Scientist: A tryptophan sits among arginines and lysines at this site on an HTH asnC-type domain-containing protein. What suits such a surface?

The target sequence is: MPKSSRKQIDADEKKILWELQKNSKESIDKIAKKCSFSRQKVWRIIKRLEDNKTIWGYHAVVDNEKINIKSYVMLLKRTNEPIGANIDKIIKDSLAEIGKQVGVNVQVNSYLHGIYDWMFCFTAEDIRQAKKFSEVLTREFSKYIAEIHILEEIFPLKKCESINPNLDKLKEYF

The starting minibinder is: GLTLDDFDDEWDAELMYSLMSYFEDYLLDPFAESRGGGEWTEDDYKELDEIIQAAASAAMRALQ

The two are predicted to dock like this:
């Protein structure tokens, strides 16, 4: 009886994850055909990946223009002030509260290494609301924030393996 | 039954994975035939998974 090596087990999982990242609404039968697995094997592997938190969740990829919201990136540079033991409480709980207060929806929250130290990707009605978000963050965390930069996403070509179905409109911006 | 995460030894986990894949390949059609046609529900996948885990676990015990 053939045995699957750990590398082969990892490869099986990656095949399934790749298909889910391209289209998470795709049926087990279609994933199975694409990966050359039985549908039972696909189901078992997905359940294991959900149970061990390799899969964090499932989300729709949305054309924000059609629902009249805009996407922004906020890049932050820290001061030298140590954050210490407050990190879990201040960042996670305070961001959720601040986001709700100003009506923005934070979709990415990343601690960075490089020129910037933190990044938020979020949606808002417009730049006025995006600036209100940055103002409240500055007020709440003034000791820790040296710089804030807000970038407005002009045109999303690709999000989470989904290609913008209106790519031909990109040329209107050049 | 036993799952892949129940094994400390990488060799035993790899064997269990292989046994489950083997039973998944060979029991799918008989199980589908026994329950009739139609699209599978979550309960159908869970029931077959329980049968496969029991078979693979028994095979693991017999080989150890």
């Amino acid at each position: 009886m053939p045995k699957s090596s750990r590398k082969q087990i990892d490869a099986d999982e990656k095949k399934i994850l790749w298909e889910l990242q391209k289209n998470s609404k795709e049926s087990i039968d279609k994933i199975a055909k694409k990966c050359s697995f039985s549908r039972q094997k696909v189901w078992r592997i997905i359940k294991r990946l959900e149970d061990n938190k390799t899969i964090w969740g499932y989300h729709a990829v949305v054309d924000n223009e059609k629902i009249n919201i805009k996407s922004y990136v906020m890049l932050l540079k820290r001061t030298n002030e140590p954050i210490g033991a407050n990190i879990d409480k201040i960042i996670k709980d305070s961001l959720a509260e601040i986001g709700k207060q100003v009506g923005v929806n934070v979709q990415v929250n990343s601690y960075l290494h490089g020129i910037y130290d933190w990044m938020f990707c979020f949606t808002a009605e417009d730049i006025r609301q995006a600036k209100k978000f940055s103002e409240v963050l500055t007020r709440e965390f003034s000791k820790y924030i040296a710089e804030i930069h807000i970038l407005e996403e002009i045109f999303p070509l690709k999000k989470c393996e989904s290609i913008n179905p209106n790519l031909d409109k990109l040329k209107e911006y050049f | 039954g036993l799952t892949l995460d129940d094994f400390d030894d990488e060799w035993d986990a790899e064997l269990m994975y292989s046994l489950m894949s083997y039973f998944e390949d060979y029991l799918l059609d008989p199980f589908a035939e026994s329950r009739g046609g139609g699209e599978w529900t979550e309960d159908d996948y869970k029931e077959l998974d329980e049968i496969i885990q029991a078979a693979a676990s028994a095979a693991m015990r017999a080989l150890q």

Colleague: That is the target's Trp43, on a helix with Arg39, Gln40, Lys41 and Arg44, which the binder meets with two helices. The structures and binding changes here are a computational model's predictions, not observations.

Scientist: The first trial is Glu24Trp. In the binder's first helix, Glu24 lies against target Gln40 and Lys41 and forms a salt bridge with Arg44. What happens?

Colleague: The change is predicted to diminish binding greatly, and no reliable bound arrangement emerges. Losing the negative charge and adding a bulky ring may both hurt. The starting design remains the running best.

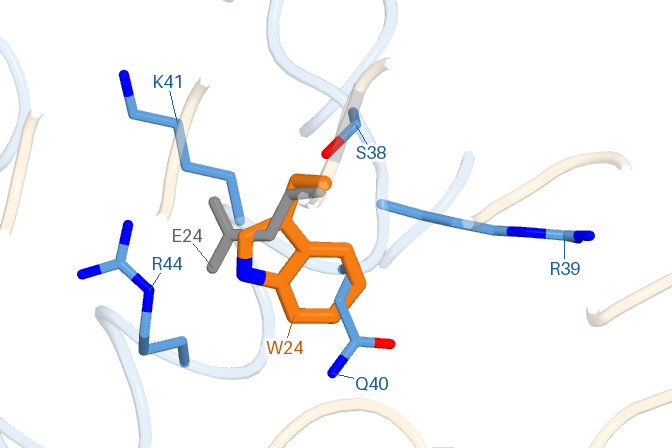
Glu24Trp overlaid on the earlier pose near target Gln40, Lys41 and Arg44, with the old side chain gray, the new one orange and target residues blue. The close-ups each come from a single predicted structure, whose polar contacts are dashed; some don't hold up in repeat predictions, and the text doesn't count them.

Scientist: What about Leu4Gln with Leu28Gln? Binder Leu4, in a loop, touches target Arg48, while Leu28, in the first helix, rests on target Arg39.

Colleague: Together they are predicted to boost binding, and both carry forward. Gln28 meets target Ser38 and hydrogen-bonds to the Arg39 backbone, while binder Ser18 and Gly38 gain hydrogen bonds to target Ser4 and Arg39, respectively. Gln4 makes no lasting contact, and binder Asp5 loses its salt bridge to Arg48. The hydrogen bonds may outweigh those losses, but this trial cannot divide the credit.

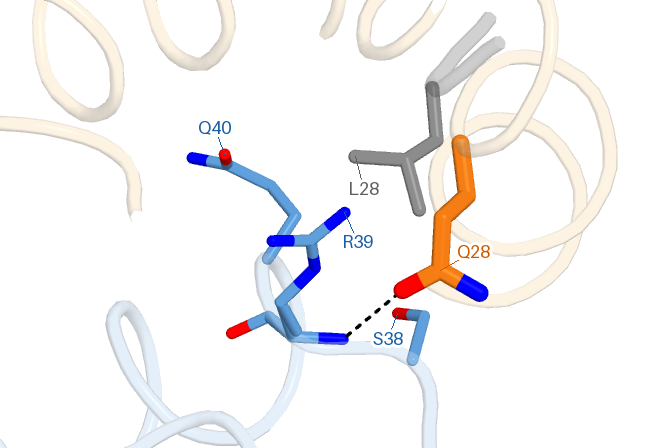
Leu28Gln beside target Ser38, Arg39 and Gln40.

Scientist: In the binder's second helix, Glu42 leans on target Trp43, hydrogen-bonds to it and pairs with Lys47. How does Glu42Gln fare?

Colleague: It is predicted to diminish binding and is dropped. The amide keeps the hydrogen bond but loses the packing and the salt bridge, suggesting that the charge is useful here.

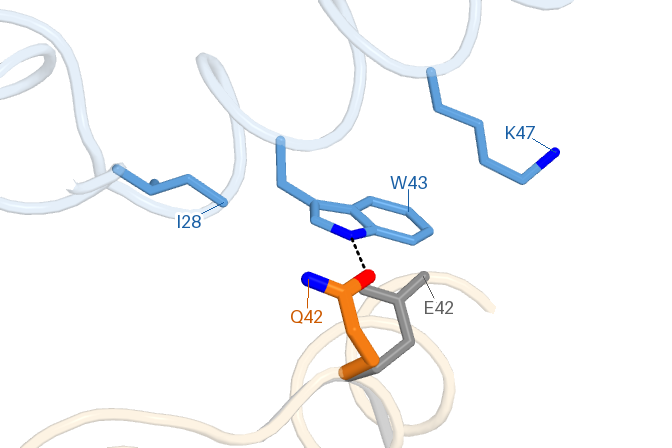
Glu42Gln with target Ile28, Trp43 and Lys47.

Scientist: And Glu14Thr? In the running best, this first-helix glutamate touches target Lys3 and Ser5, forms a salt bridge with Lys3 and hydrogen-bonds to the Arg6 backbone.

Colleague: Predicted binding stays about the same, so Glu14 stays. Threonine touches target Lys3 and Ile9, and both it and the backbone of binder Trp11 hydrogen-bond to Lys3. These contacts probably offset those lost.

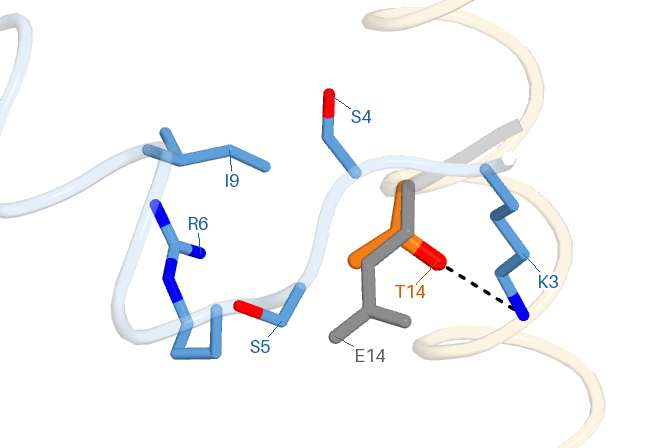
Glu14Thr near target Lys3, Ser5, Arg6 and Ile9.

Scientist: Along the same helix, Tyr17 nestles against target Ser4, Ile9 and Lys41 and hydrogen-bonds to Asp12. What does Tyr17Phe do?

Colleague: It is predicted to diminish binding sharply, leaving the binder's placement uncertain. Phenylalanine lacks only the hydroxyl, so the bond to Asp12 looks important. Tyrosine stays.

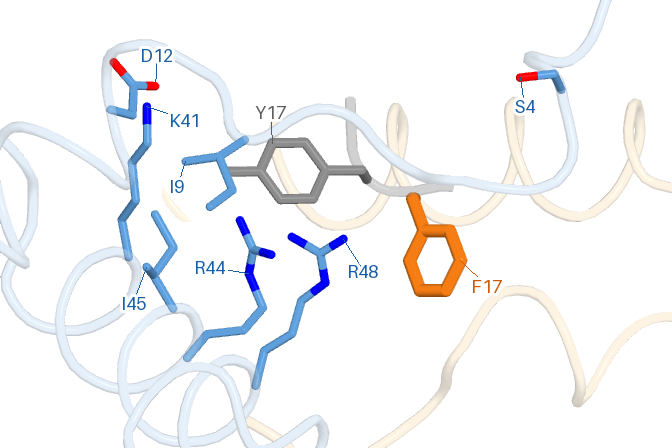
Tyr17Phe among target Ser4, Ile9, Asp12 and Lys41.

Scientist: Suppose Glu10Asn comes with Glu24Pro, both in the first helix. Glu10 only grazes target Arg6, while Glu24 has its salt bridge to Arg44.

Colleague: The pair is predicted to diminish binding greatly and is set aside, with no dependable complex to inspect. Proline removes the charge and could distort the helix, though Glu10Asn may contribute too.

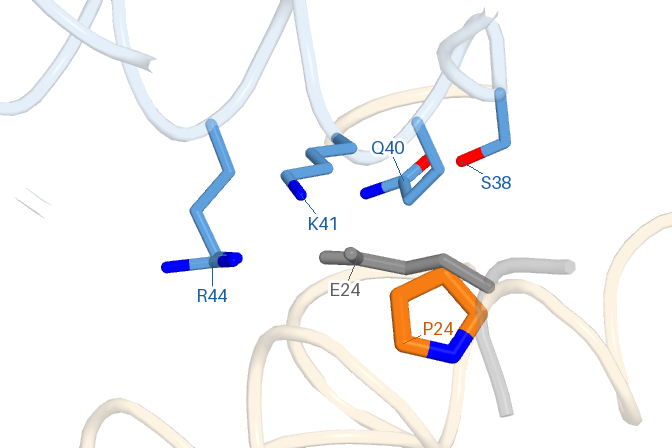
Glu24Pro near target Gln40, Lys41 and Arg44.

Scientist: Binder Ala32, late in the first helix, hardly reaches target Arg39. What comes of Ala32Asp?

Colleague: This change is predicted to boost binding, and it joins the running best. Aspartate forms a salt bridge with Arg39, probably making use of a positive charge that alanine's methyl group cannot complement.

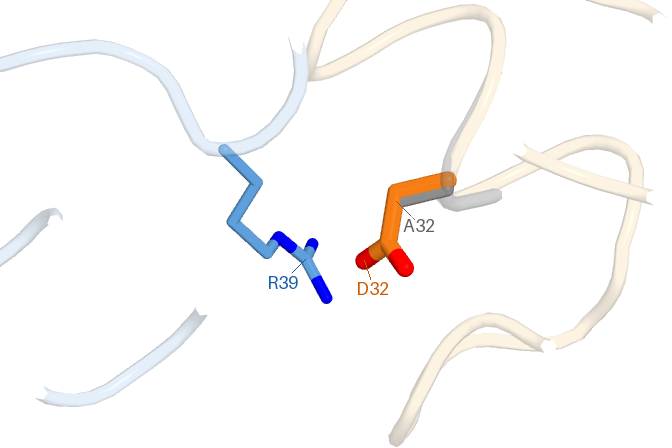
Ala32Asp beside target Arg39.

Scientist: Binder Gln28 touches target Ser38 and hydrogen-bonds to the Arg39 backbone. How about Gln28Asn?

Colleague: It is predicted to diminish binding severely, so glutamine stays. The variant has no trustworthy placement. Asparagine offers the same amide on a chain one carbon shorter, which may leave the target backbone out of reach.

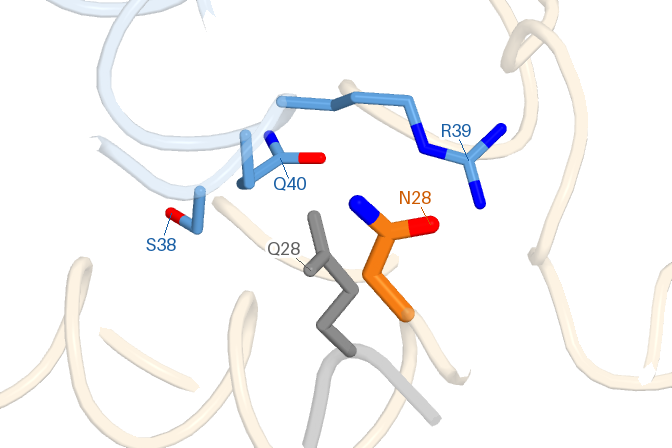
Gln28Asn overlaid on the earlier pose, with target Ser38, Arg39 and Gln40.

Scientist: What about Asp25Leu? This first-helix aspartate only brushes target Ser38.

Colleague: Leucine is predicted to diminish binding greatly and is not kept. It makes no consistent target contact, and the contacts do not explain so large a loss. Perhaps the acid helps through longer-range attraction to this positive surface.

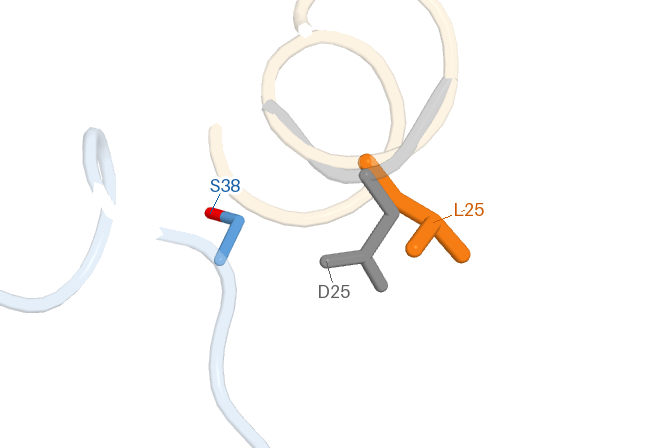
Asp25Leu beside target Ser38.

Scientist: Back at binder Glu24, against target Gln40, Lys41 and Arg44, what does Glu24Ser do?

Colleague: It is predicted to diminish binding steeply and is dropped. Serine still touches Gln40 and Lys41 but loses Arg44. Binder Ile52 gains contact with Gln40, while binder Tyr17 loses contact with Lys41. Since even a small replacement fares poorly, the missing salt bridge is a likely cause.

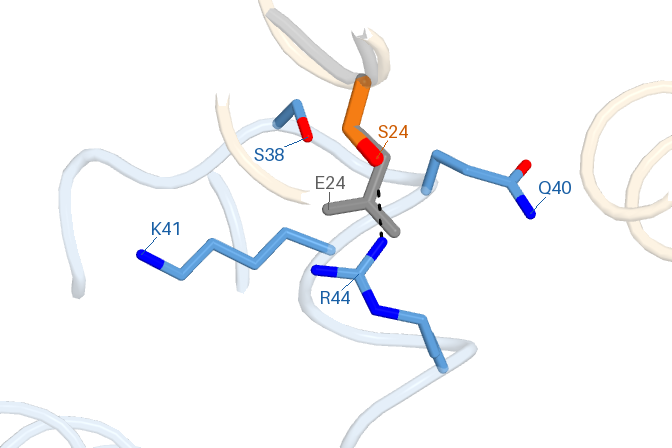
Glu24Ser with target Gln40, Lys41 and Arg44.

Scientist: And Glu24Lys, replacing that same partner of target Arg44 with another long, flexible side chain?

Colleague: Lysine is predicted to diminish binding greatly, with no convincing bound structure. Its positive charge would presumably be repelled by target Lys41 and Arg44. Glu24 stays.

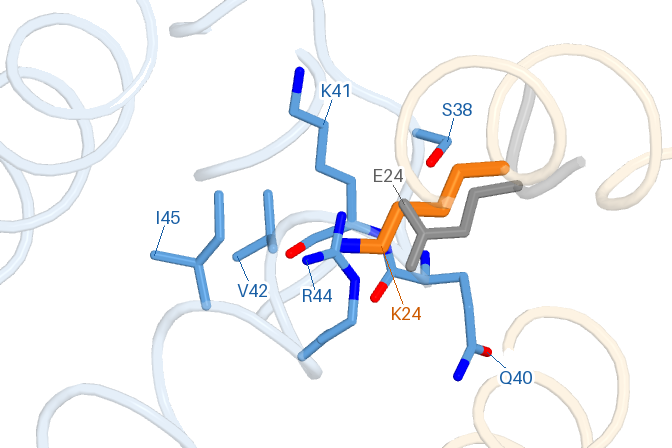
Glu24Lys overlaid on the earlier pose near target Gln40, Lys41 and Arg44.

Scientist: Gln28Leu restores the binder's starting residue where glutamine meets target Ser38 and the Arg39 backbone. What follows?

Colleague: Going back is predicted to diminish binding, so Gln28 remains. Leucine rests on Arg39, but its side chain cannot hydrogen-bond. Binder Asp32 and Gly38 also lose their bonds to Arg39, and binder Tyr45 loses its packing against target Gln40. This isolates position 28 and suggests that glutamine helps organize neighboring contacts.

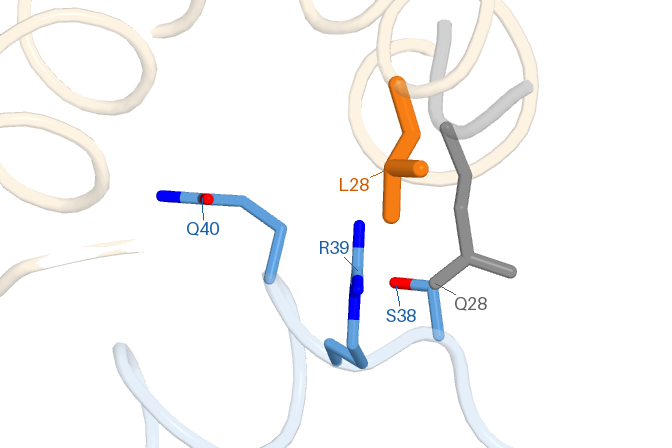
Gln28Leu with target Ser38, Arg39 and Gln40.

Scientist: Take Glu14Gln with Asp49Phe. Binder Glu14 engages target Lys3, Ser5 and Arg6, while Asp49, in the second helix, lies against target Trp43.

Colleague: Together they are predicted to diminish binding sharply, and neither is kept. The complex is too uncertain to read. Both remove a negative charge, and phenylalanine might crowd Trp43, but their effects cannot be separated.

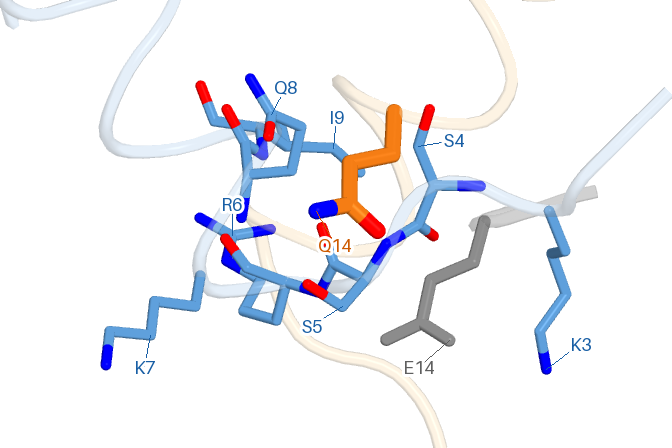
Glu14Gln overlaid on the earlier pose near target Lys3, Ser5 and Arg6.

Scientist: What of Trp11Glu with Glu14Ser? In the first helix, Trp11 rests against target Lys3, the lysine that Glu14 pairs with.

Colleague: Binding is predicted to remain about level, and neither carries forward. Glu11 takes over the Lys3 salt bridge, Ser14 hydrogen-bonds to the backbone of target Ser4, and binder Asp5 regains its bridge to target Arg48. Apparently Lys3 can accept an acid from either position.

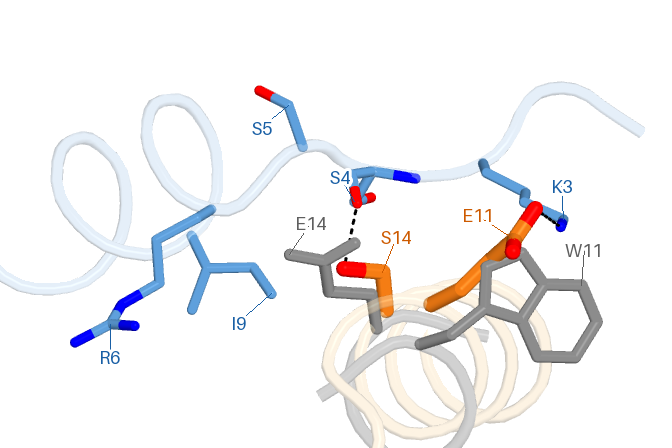
Trp11Glu and Glu14Ser near target Lys3, Ser4, Ser5 and Arg6.

Scientist: Binder Glu39, in the loop between the helices, makes only glancing contact with target Arg39. How does Glu39Trp do?

Colleague: Predicted binding is essentially unchanged, and the running best stands. Tryptophan finds no stable contact with the target, so this side chain probably contributes little to the interface.

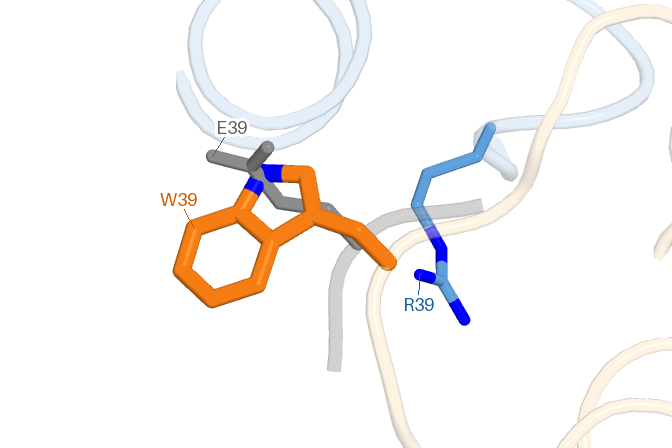
Glu39Trp near target Arg39.

Scientist: Glu24Tyr puts a ring and a hydroxyl where the binder's glutamate meets target Gln40, Lys41 and Arg44. What is the result?

Colleague: The change is predicted to diminish binding greatly and is discarded. No clear binding position emerges. A neutral hydroxyl seems no substitute for a carboxylate beside Arg44, consistent with the other replacements here.

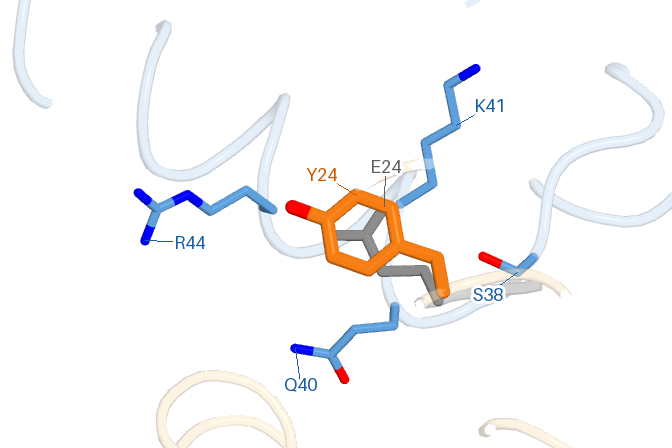
Glu24Tyr with target Gln40, Lys41 and Arg44.

Scientist: One helical turn away, binder Met20 also lies against target Arg44. What about Met20Leu?

Colleague: Leucine is predicted to boost binding and enters the running best. It touches the same arginine, so the contacts alone do not explain the gain. Being less flexible, it may lose less freedom on settling against Arg44.

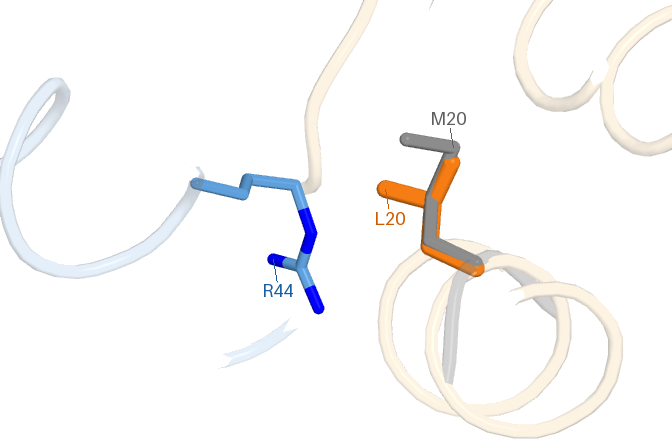
Met20Leu beside target Arg44.

Scientist: And Asp49Glu, where the binder's aspartate sits against target Trp43?

Colleague: It is predicted to diminish binding severely, with no reliable placement, so Asp49 stays. The charge is the same, which suggests that the extra carbon fits poorly beside the tryptophan.

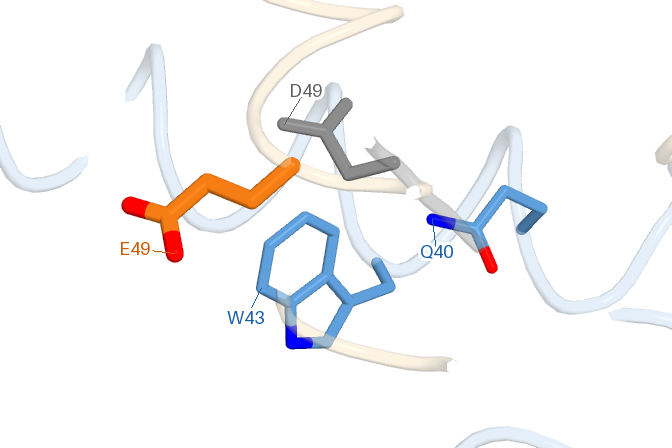
Asp49Glu overlaid on the earlier pose near target Gln40 and Trp43.

Scientist: How does Asp25Val fare, at the binder position that just skims target Ser38?

Colleague: Valine is predicted to diminish binding greatly and is dropped, its bound arrangement unresolved. It suits helices poorly, but helix-friendly leucine also loses here, so trading an acid for a hydrophobic group is the likelier shared cause.

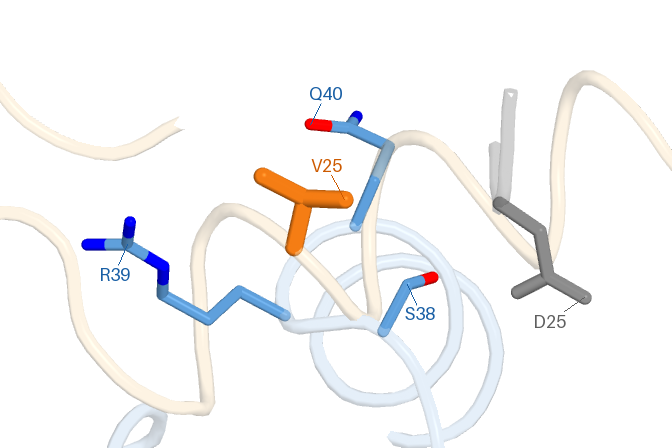
Asp25Val overlaid on the earlier pose near target Ser38, Arg39 and Gln40.

Scientist: Which design is best overall?

Colleague: The one combining Leu4Gln, Met20Leu, Leu28Gln and Ala32Asp. Together these changes are predicted to boost binding greatly over the start, and the interface is modelled with confidence.

Its sequence is: GLTQDDFDDEWDAELMYSLLSYFEDYLQDPFDESRGGGEWTEDDYKELDEIIQAAASAAMRALQ

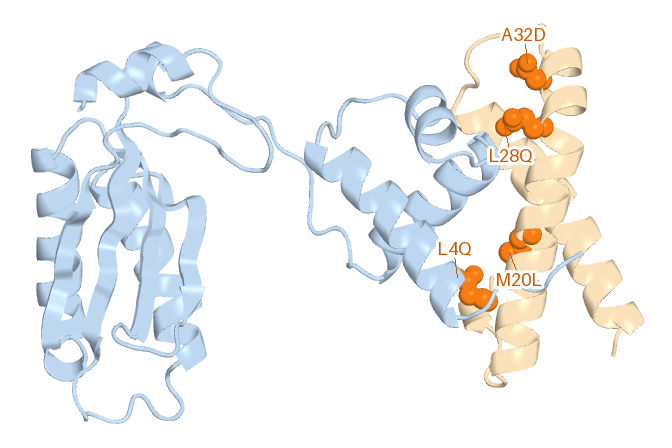
The whole final complex, with the target pale blue, the binder pale orange and side chains that differ from the start as orange spheres.

Scientist: So what does this target want from a binder?

Colleague: The predictions favor acids facing its basic helix: binder Glu24 for target Arg44, Asp32 for Arg39 and Glu42 for Lys47, with Asp25 retained despite its scant contact. They also favor precise reach and fit, with binder Tyr17 offering its hydroxyl to target Asp12, Gln28 reaching the Arg39 backbone, Leu20 against Arg44 and the short Asp49 beside Trp43.

Binder position 39 looks tolerant, as do 11 and 14 when other contacts compensate. The predictions weigh against replacing Glu24, making position 25 hydrophobic or neutralizing Glu42. They also disfavor seemingly mild changes that remove the Tyr17 hydroxyl, shorten Gln28 or lengthen Asp49.